# A helical minibinder meets nucleoside diphosphate kinase

The starting design is a 73-residue minibinder with three helices, the first of which lies against nucleoside diphosphate kinase from Methanoculleus marisnigri. All structures and outcomes here are computed predictions, and none has been checked by experiment.

Target sequence: MDRTFVMVKPDGVQRGLVGEIVSRFEAKGLKLVGAKLELLPEGRVVEQYREHLEKPFFPGLKAYIMSGPCFLMAWEGKGVVAVVRRMVGATNPAEAAPGSIRGNFALDIGRNVIHASDSPESAARELGIHFAAGELVDYSRIDEPVLYE

Starting binder sequence: QQWSSPNPKRAPIMAGAAYLMLLDAAPDESDEGLEELVQIGKEVFVANGAMTREEADDYMDAALEDIRRDRER

Structure prediction before any mutation:
């Protein structure tokens, strides 16, 4: 079973989207193995975005991601990195009904407010940045035999 | 609620948010998909009052160009 990192960014938390996002992943059969609400310390923002520190966008990126709490999650499942990436795309507001000037409510929930690791290598790195070993939980879901038979 | 005062650097912070949105999307998006995301982001930031149209064009196009440059390496 693979694990991936998912983060609801400050805008998603303040829009009250955490519950809906978690519900979608659970309905897909993914297993939640870590979760926390956190104001990210600067050191972890620097580690997460180390490749971008010298970009002219980095000061604004740092100020944005630190502007409010993020909801950090670890999800487990077969091929979970790819599954979560596809699910984030599937929540695109273009599939809903974009057309309102207030489009930030109809804008892609997955693309605008969620970060998800883009590869198994990135997932391992990002989980290691954001979760201590004791913050991730090993357990079996009662329905695992049905999900993966 | 939200941050407490007008921020004279609001557009650069929103440009950082836009860059992050594109960075998160880029691994799975075609060039055309990234262009669509840029257009959506411009409309959202202008509608929210976070950027003028000119700022949205400048910052979002620069962010897209930077992401494209990184993907070519």

On the binder's helix 1, Ile13, Tyr19, Leu20 and Leu23 cover a largely aromatic patch that includes target Tyr49, His52, Phe57, Leu61 and Tyr64. Binder Asp24, Asp28 and Glu29 then form salt bridges with target Lys9, Arg85 and Arg111, respectively. Helix 2 touches target Leu107, while helix 3 meets target Phe57 and Lys55.

## Helix 2 and the acidic loop

The first mutant, E36N, is predicted to grip the target about as firmly as the starting design. Binder Glu36, on helix 2, has no lasting contact with the target, and the neutral asparagine only grazes target Ala94. The charge seems to matter little here, and the substitution is not kept.

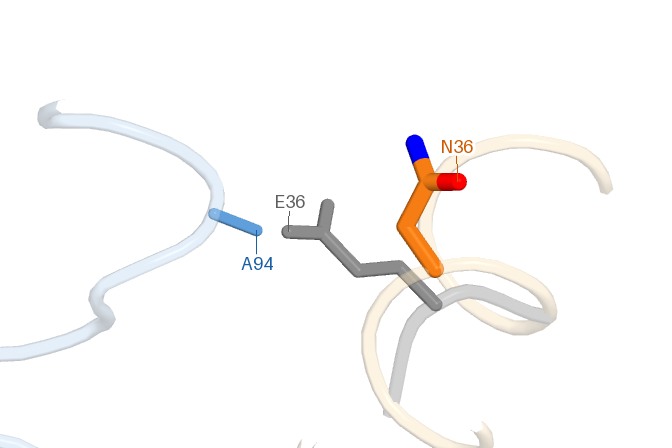
E36N beside target Ala94, with the old side chain in gray, the new one in orange and the target in blue. The close-ups each come from a single predicted structure, whose polar contacts are dashed; the discussion ignores those that don't recur across predictions.

For E29T, predicted affinity is greatly diminished. Glu29 reaches from a binder loop to target Arg111, whereas threonine is short and uncharged, and the mutant cannot be reliably placed on the target. Losing that salt bridge is the likely cause.

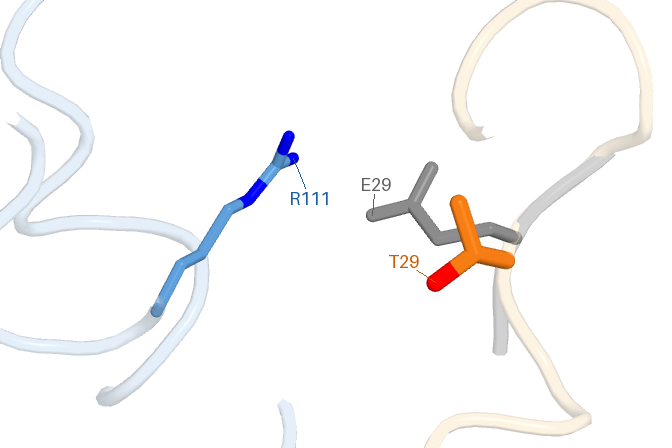
E29T, overlaid on the earlier pose, with target Arg111.

## Along helix 1

With L20D, computed affinity falls. Binder Leu20 nestles among target Lys9, Tyr49, Leu61 and Tyr64. Aspartate makes a salt bridge to that lysine and a hydrogen bond to target Tyr49, but loses target Tyr64. The new bonds probably fail to repay the cost of stripping water from a charge in such greasy surroundings.

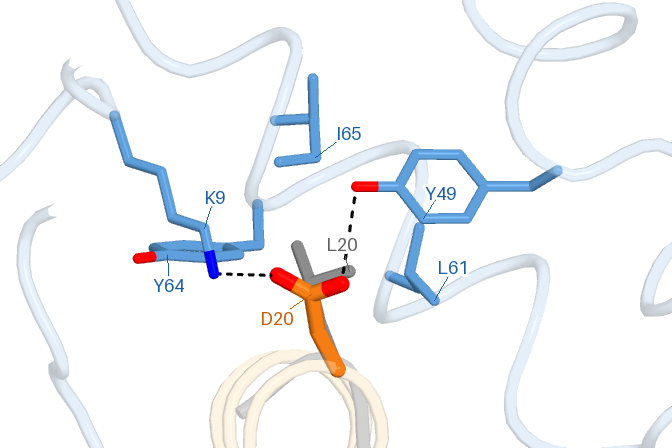
L20D among target Lys9, Tyr49, Leu61 and Tyr64.

Between the starting design and a mutant carrying I13K, V44A and D66K, the starting design is by far the better predicted binder. Its Ile13 rests on target Ala63 and Tyr64, Val44 brushes target Leu107, and Asp66 pairs with target Lys55. The mutant has no dependable pose. A charge on a nonpolar patch and a lysine facing another lysine could both hurt, but their effects cannot be separated.

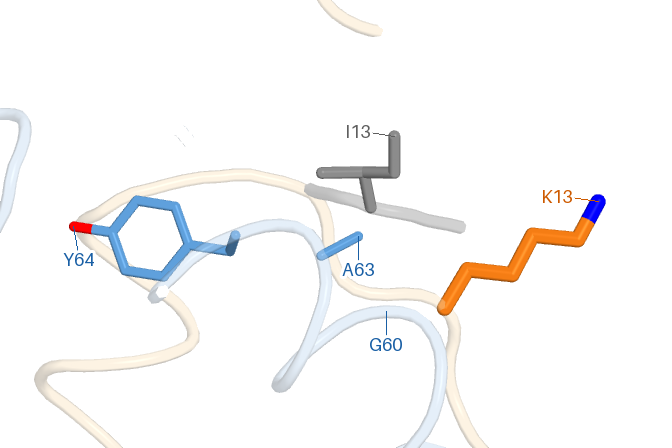
I13K, overlaid on the earlier pose, with target Gly60, Ala63 and Tyr64.

P12Q makes predicted binding stronger. Binder Pro12, early in helix 1, only skims target Gly60, while glutamine lies against target Pro59. Its longer reach may help, as may a backbone freed from the proline ring. This mutant becomes the best design so far.

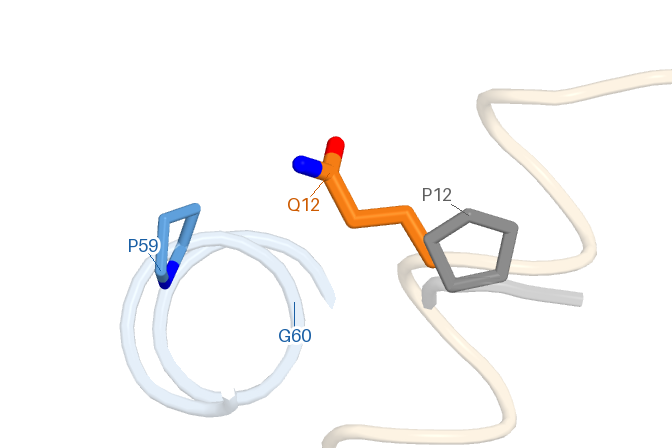
P12Q with target Pro59 and Gly60.

Adding R10L yields a binder expected to hold the target more firmly still, and it too is carried forward. Neither side chain at this helix 1 position makes sustained contact with the target, so the effect appears indirect. The binder shifts, bringing its Gln12 against target Gly60 and Ala63 and its Tyr59 against target Phe57, while its Leu20 leaves target Leu61.

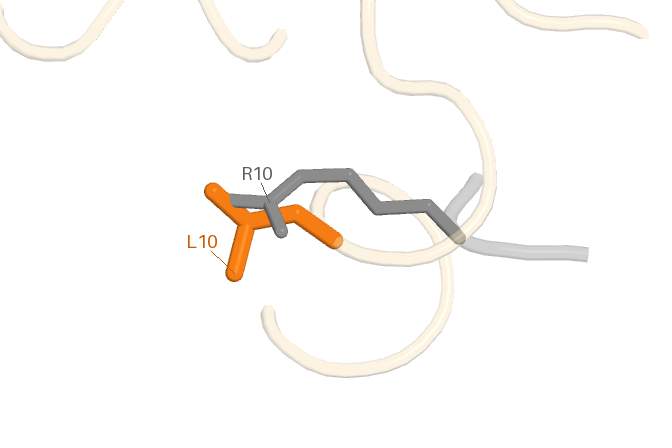
R10L, with no target residue near enough to draw.

## Around target Phe57 and Tyr64

Y59F roughly retains the predicted affinity of the best design so far. Either ring on helix 3 leans on target Phe57, suggesting that the hydroxyl is dispensable. Elsewhere, binder Tyr19 trades its hydrogen bond to target His52 for packing. Tyr59 stays in the binder.

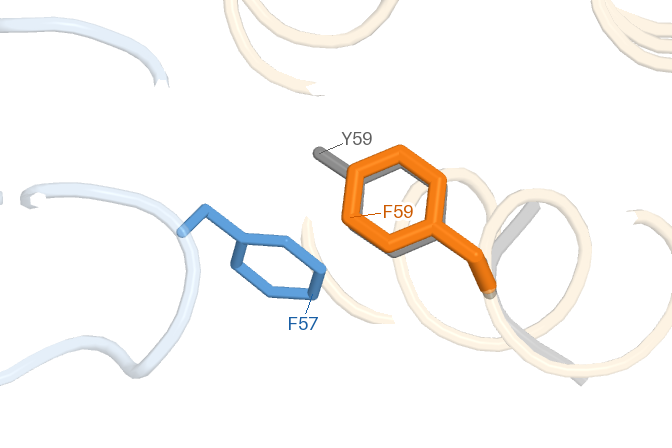
Y59F next to target Phe57.

With A17L, modelled affinity drops. Ala17 on helix 1 fits against target Tyr64 and Phe105; leucine keeps the tyrosine but exchanges the phenylalanine for target Ile109. Binder Gln12 also loses target Gly60, Leu20 loses target Lys9, and Tyr19 gives up its hydrogen bond to target His52. Some new packing forms, but the extra bulk may nudge the helix out of its seat.

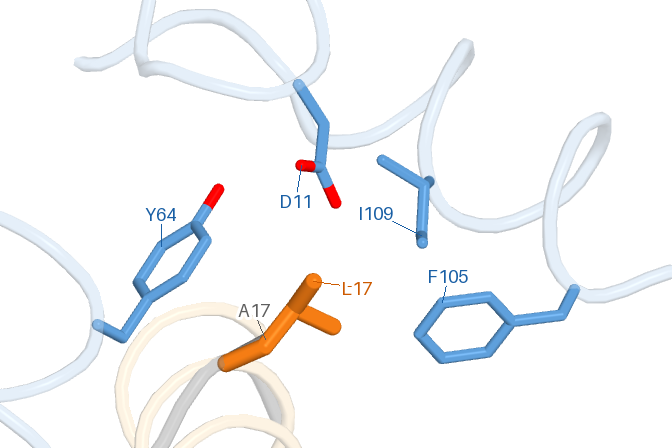
A17L with target Tyr64, Phe105 and Ile109.

Of the best design so far and its Q1W mutant, neither is clearly the better predicted binder. The binder's terminal Gln1 scarcely reaches target Pro56, whereas tryptophan covers both it and target Phe57. Extra contact at a presumably mobile chain end may be worth little, and the substitution is left behind.

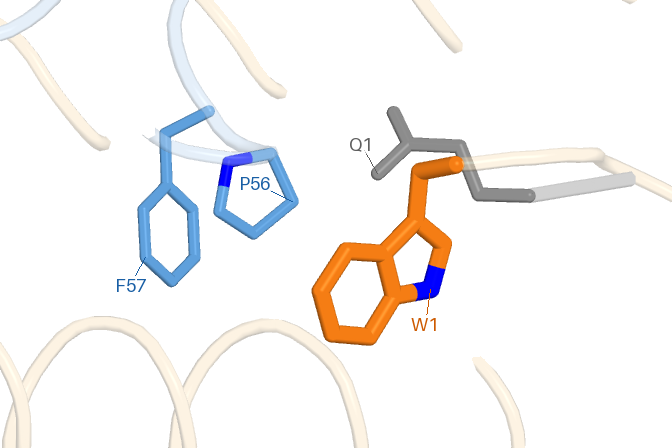
Q1W beside target Pro56 and Phe57.

Together, M14F, A63I and D66F make predicted binding much weaker. Binder position 14 loses a faint contact with target Phe105, and Ile63 sits on target Phe57 as alanine did. Binder Phe66 spreads over target Lys55, Pro56 and Phe57 but cannot form the aspartate's salt bridge. The pose also shifts, taking binder Gln12 off target Gly60 and Ala63. The lost charge, the added bulk or both could be responsible.

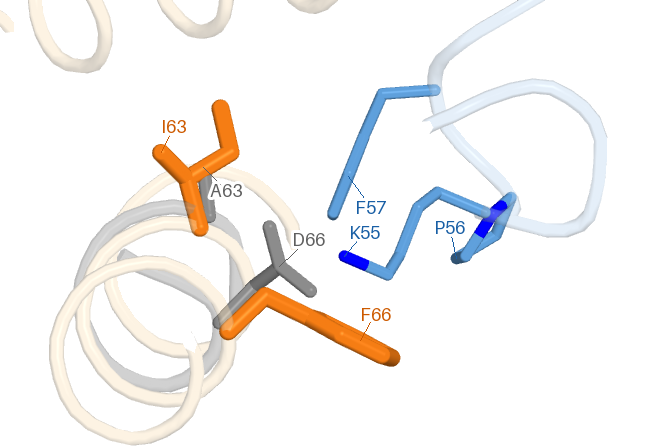
D66F and A63I with target Lys55, Pro56 and Phe57.

## The middle of helix 1 and the helix 2 flank

Combining L20A, E36A and F45L gives a binder with a firmer predicted grip, and all three are carried forward. Binder Ala20 keeps the leucine's contact with target Tyr64 but no longer reaches target Lys9 or Tyr49. On helix 2, position 36 remains clear of the target and position 45 lets go of target Phe105.

Meanwhile, binder Ile13 gains target Ser67, and Tyr19 packs against target His52 instead of hydrogen bonding to it. Smaller side chains may let the binder settle better, though no single substitution can take the credit.

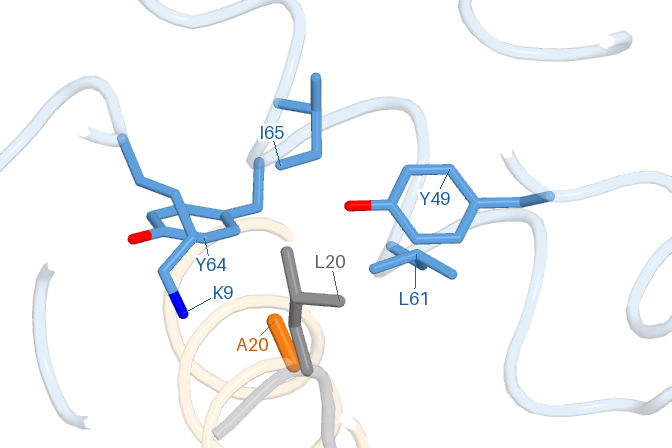
L20A among target Lys9, Tyr49, Leu61 and Tyr64.

After N48T, computed affinity is essentially unchanged. Neither asparagine nor threonine at this helix 2 position steadily engages the target, which fits the result. Binder Gln12 picks up target Pro59, and Asp28 loses a salt bridge to target Arg111. The substitution is not kept.

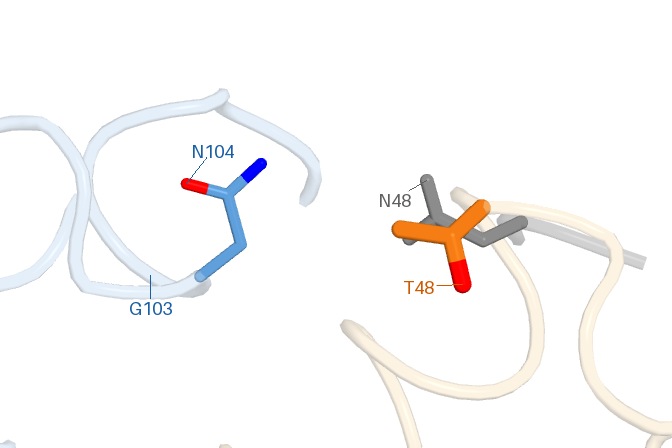
N48T with target Gly103 and Asn104.

With A20Q, P27S and A62I, predicted affinity falls steeply. Binder Gln20 reaches beyond target Tyr64 to Lys9, Leu61 and Tyr49, hydrogen bonding to the last. In the binder's loop, Ser27 adds a hydrogen bond to the proline's old partner, target Asp118, while position 62 stays on target Phe57. These gains do not explain the decline. As with L20D, burying a polar group at position 20 may be costly, but the other substitutions could matter too.

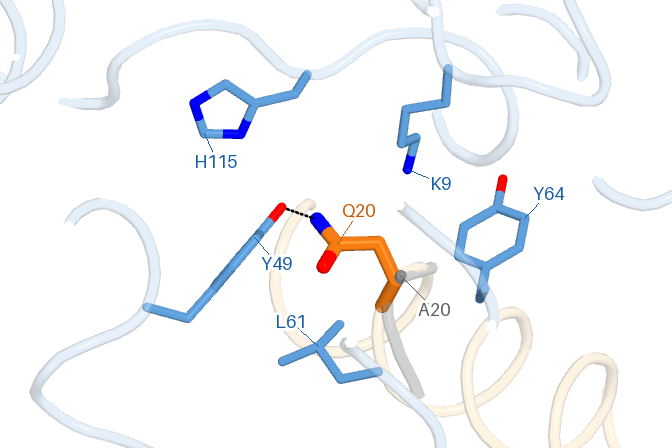
A20Q with target Lys9, Tyr49, Leu61 and Tyr64.

## Facing target Tyr49, His52 and Phe57

Set against its Y59A mutant, the best design so far is much the better predicted binder. Alanine still touches target Phe57, but the binder moves: Gln12 loses target Ala63, Ile13 loses target Ser67 and Tyr19 loses target His52. Since phenylalanine is tolerated here, a large ring probably helps brace the whole pose.

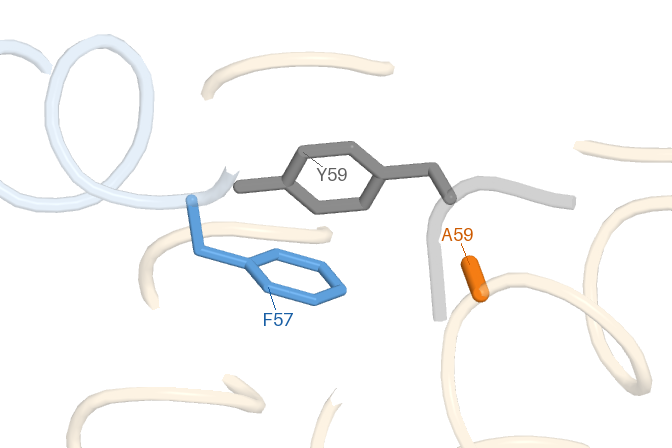
Y59A next to target Phe57.

L23H weakens modelled binding. Leu23 on helix 1 spans target Tyr49 and His52, and the more polar histidine keeps only the latter. Binder Asp28 also loses its salt bridge to target Arg111. Leucine's nonpolar surface seems a better match for the two rings.

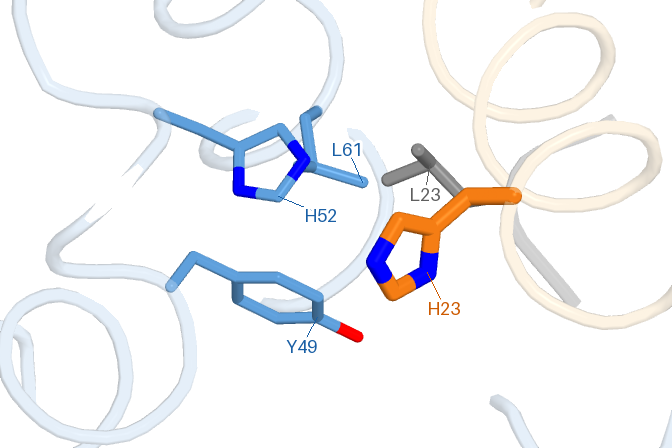
L23H with target Tyr49, His52 and Leu61.

Y19L produces a binder predicted to grip far less firmly. Tyr19 on helix 1 links target His52, Phe57 and Leu61, of which leucine reaches only Phe57. Binder Leu23 also leaves target Tyr49, and Asp66 loses its salt bridge to target Lys55. Hydrophobicity alone apparently cannot replace the ring's length and flat face.

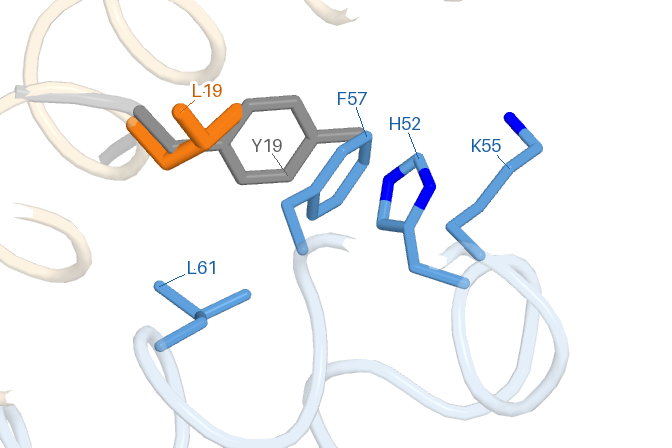
Y19L among target His52, Lys55, Phe57 and Leu61.

For the combination of Y19D, M21F and A25T, expected affinity is sharply reduced. Beforehand, binder Tyr19 fills the site just described, Met21 lies on target Asn112 and Ala25 on target Arg111. Afterward, the pose is too uncertain to read contacts from. Swapping the ring for a charge is a plausible cause given Y19L, but this mutant does not isolate it.

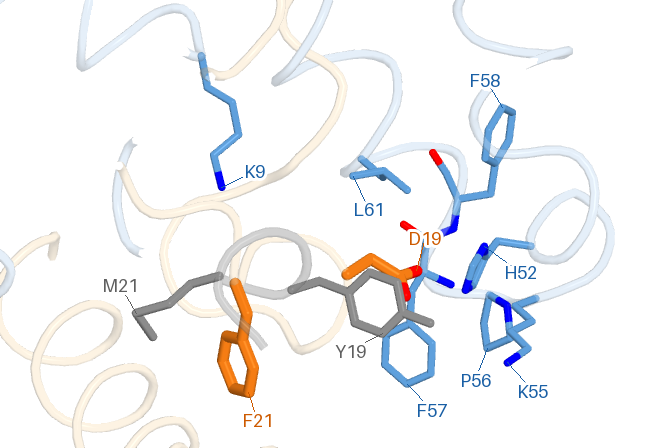
Y19D and M21F, overlaid on the earlier pose, with target residues including Lys9, His52, Phe57 and Leu61.

With L23K, predicted affinity plunges. Lysine brings a full charge to the spot where binder Leu23 meets target Tyr49 and His52, and no convincing pose emerges. Together with L23H, this suggests that the position needs to stay nonpolar.

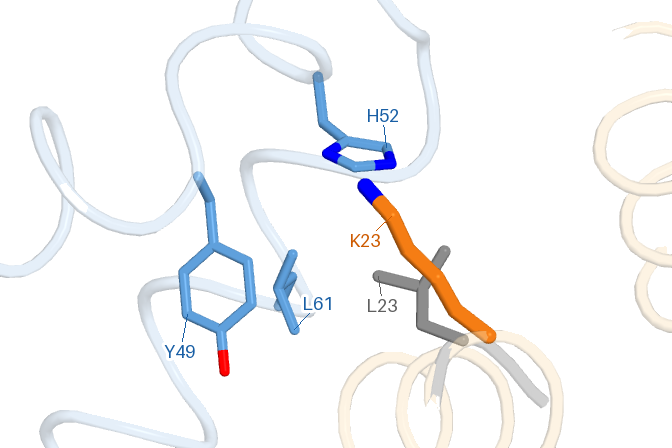
L23K, overlaid on the earlier pose, with target Tyr49, His52 and Leu61.

Between the best design so far and D70Y, predicted binding favors neither. Asp70 on helix 3 forms a salt bridge with target Lys55; tyrosine instead hydrogen bonds to target Glu51 and rests on target His52, a contact that binder Tyr19 loses. The gains and losses seem to cancel, and the aspartate stays.

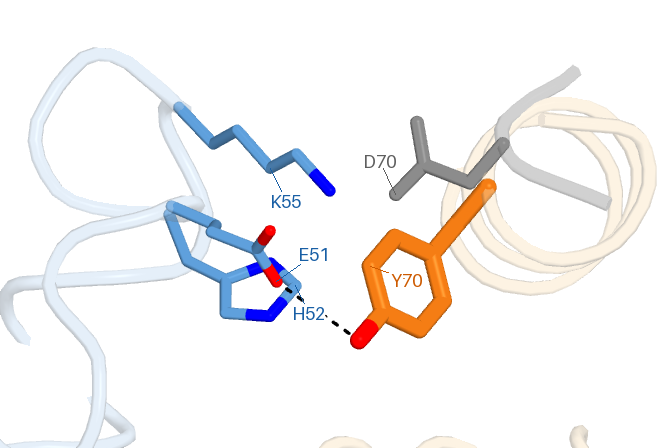
D70Y with target Glu51, His52 and Lys55.

## What this target wants from a binder

The best design overall carries R10L, P12Q, L20A, E36A and F45L. It is predicted to bind far better than the starting design, with a confidently modelled interface.

Final binder sequence: QQWSSPNPKLAQIMAGAAYAMLLDAAPDESDEGLEALVQIGKEVLVANGAMTREEADDYMDAALEDIRRDRER

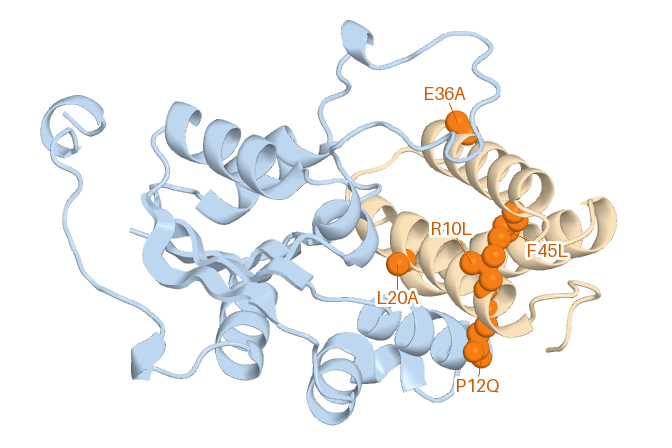
The final complex, with the target in pale blue, the binder in pale orange and side chains that differ from the start as orange spheres.

The predictions favor a binder whose helix 1 fits closely over the target's aromatic patch, with tyrosine at position 19 and a nonpolar leucine at 23. On helix 3, position 59 does best with a ring, tyrosine or phenylalanine, against target Phe57. Small alanine is favored at binder position 17 and possibly at 20, where it is only tested alongside other substitutions. Near the start of helix 1, Leu10 and Gln12 are preferred, while Ile13 supplies packing against target Tyr64.

Around this core, the predictions favor keeping acidic side chains opposite the target's positive charges. Binder Glu29, facing target Arg111, has the most direct support. Binder Asp24, Asp28 and Asp66 also form salt bridges but are never changed alone, whereas Asp70 appears replaceable.

The computed results argue against polar or charged groups at binder positions 20 and 23, extra bulk at 17, and removing the rings at 19 or 59. They also caution against adding contacts for their own sake, since a mutant can gain hydrogen bonds or packing and still be predicted to bind less well.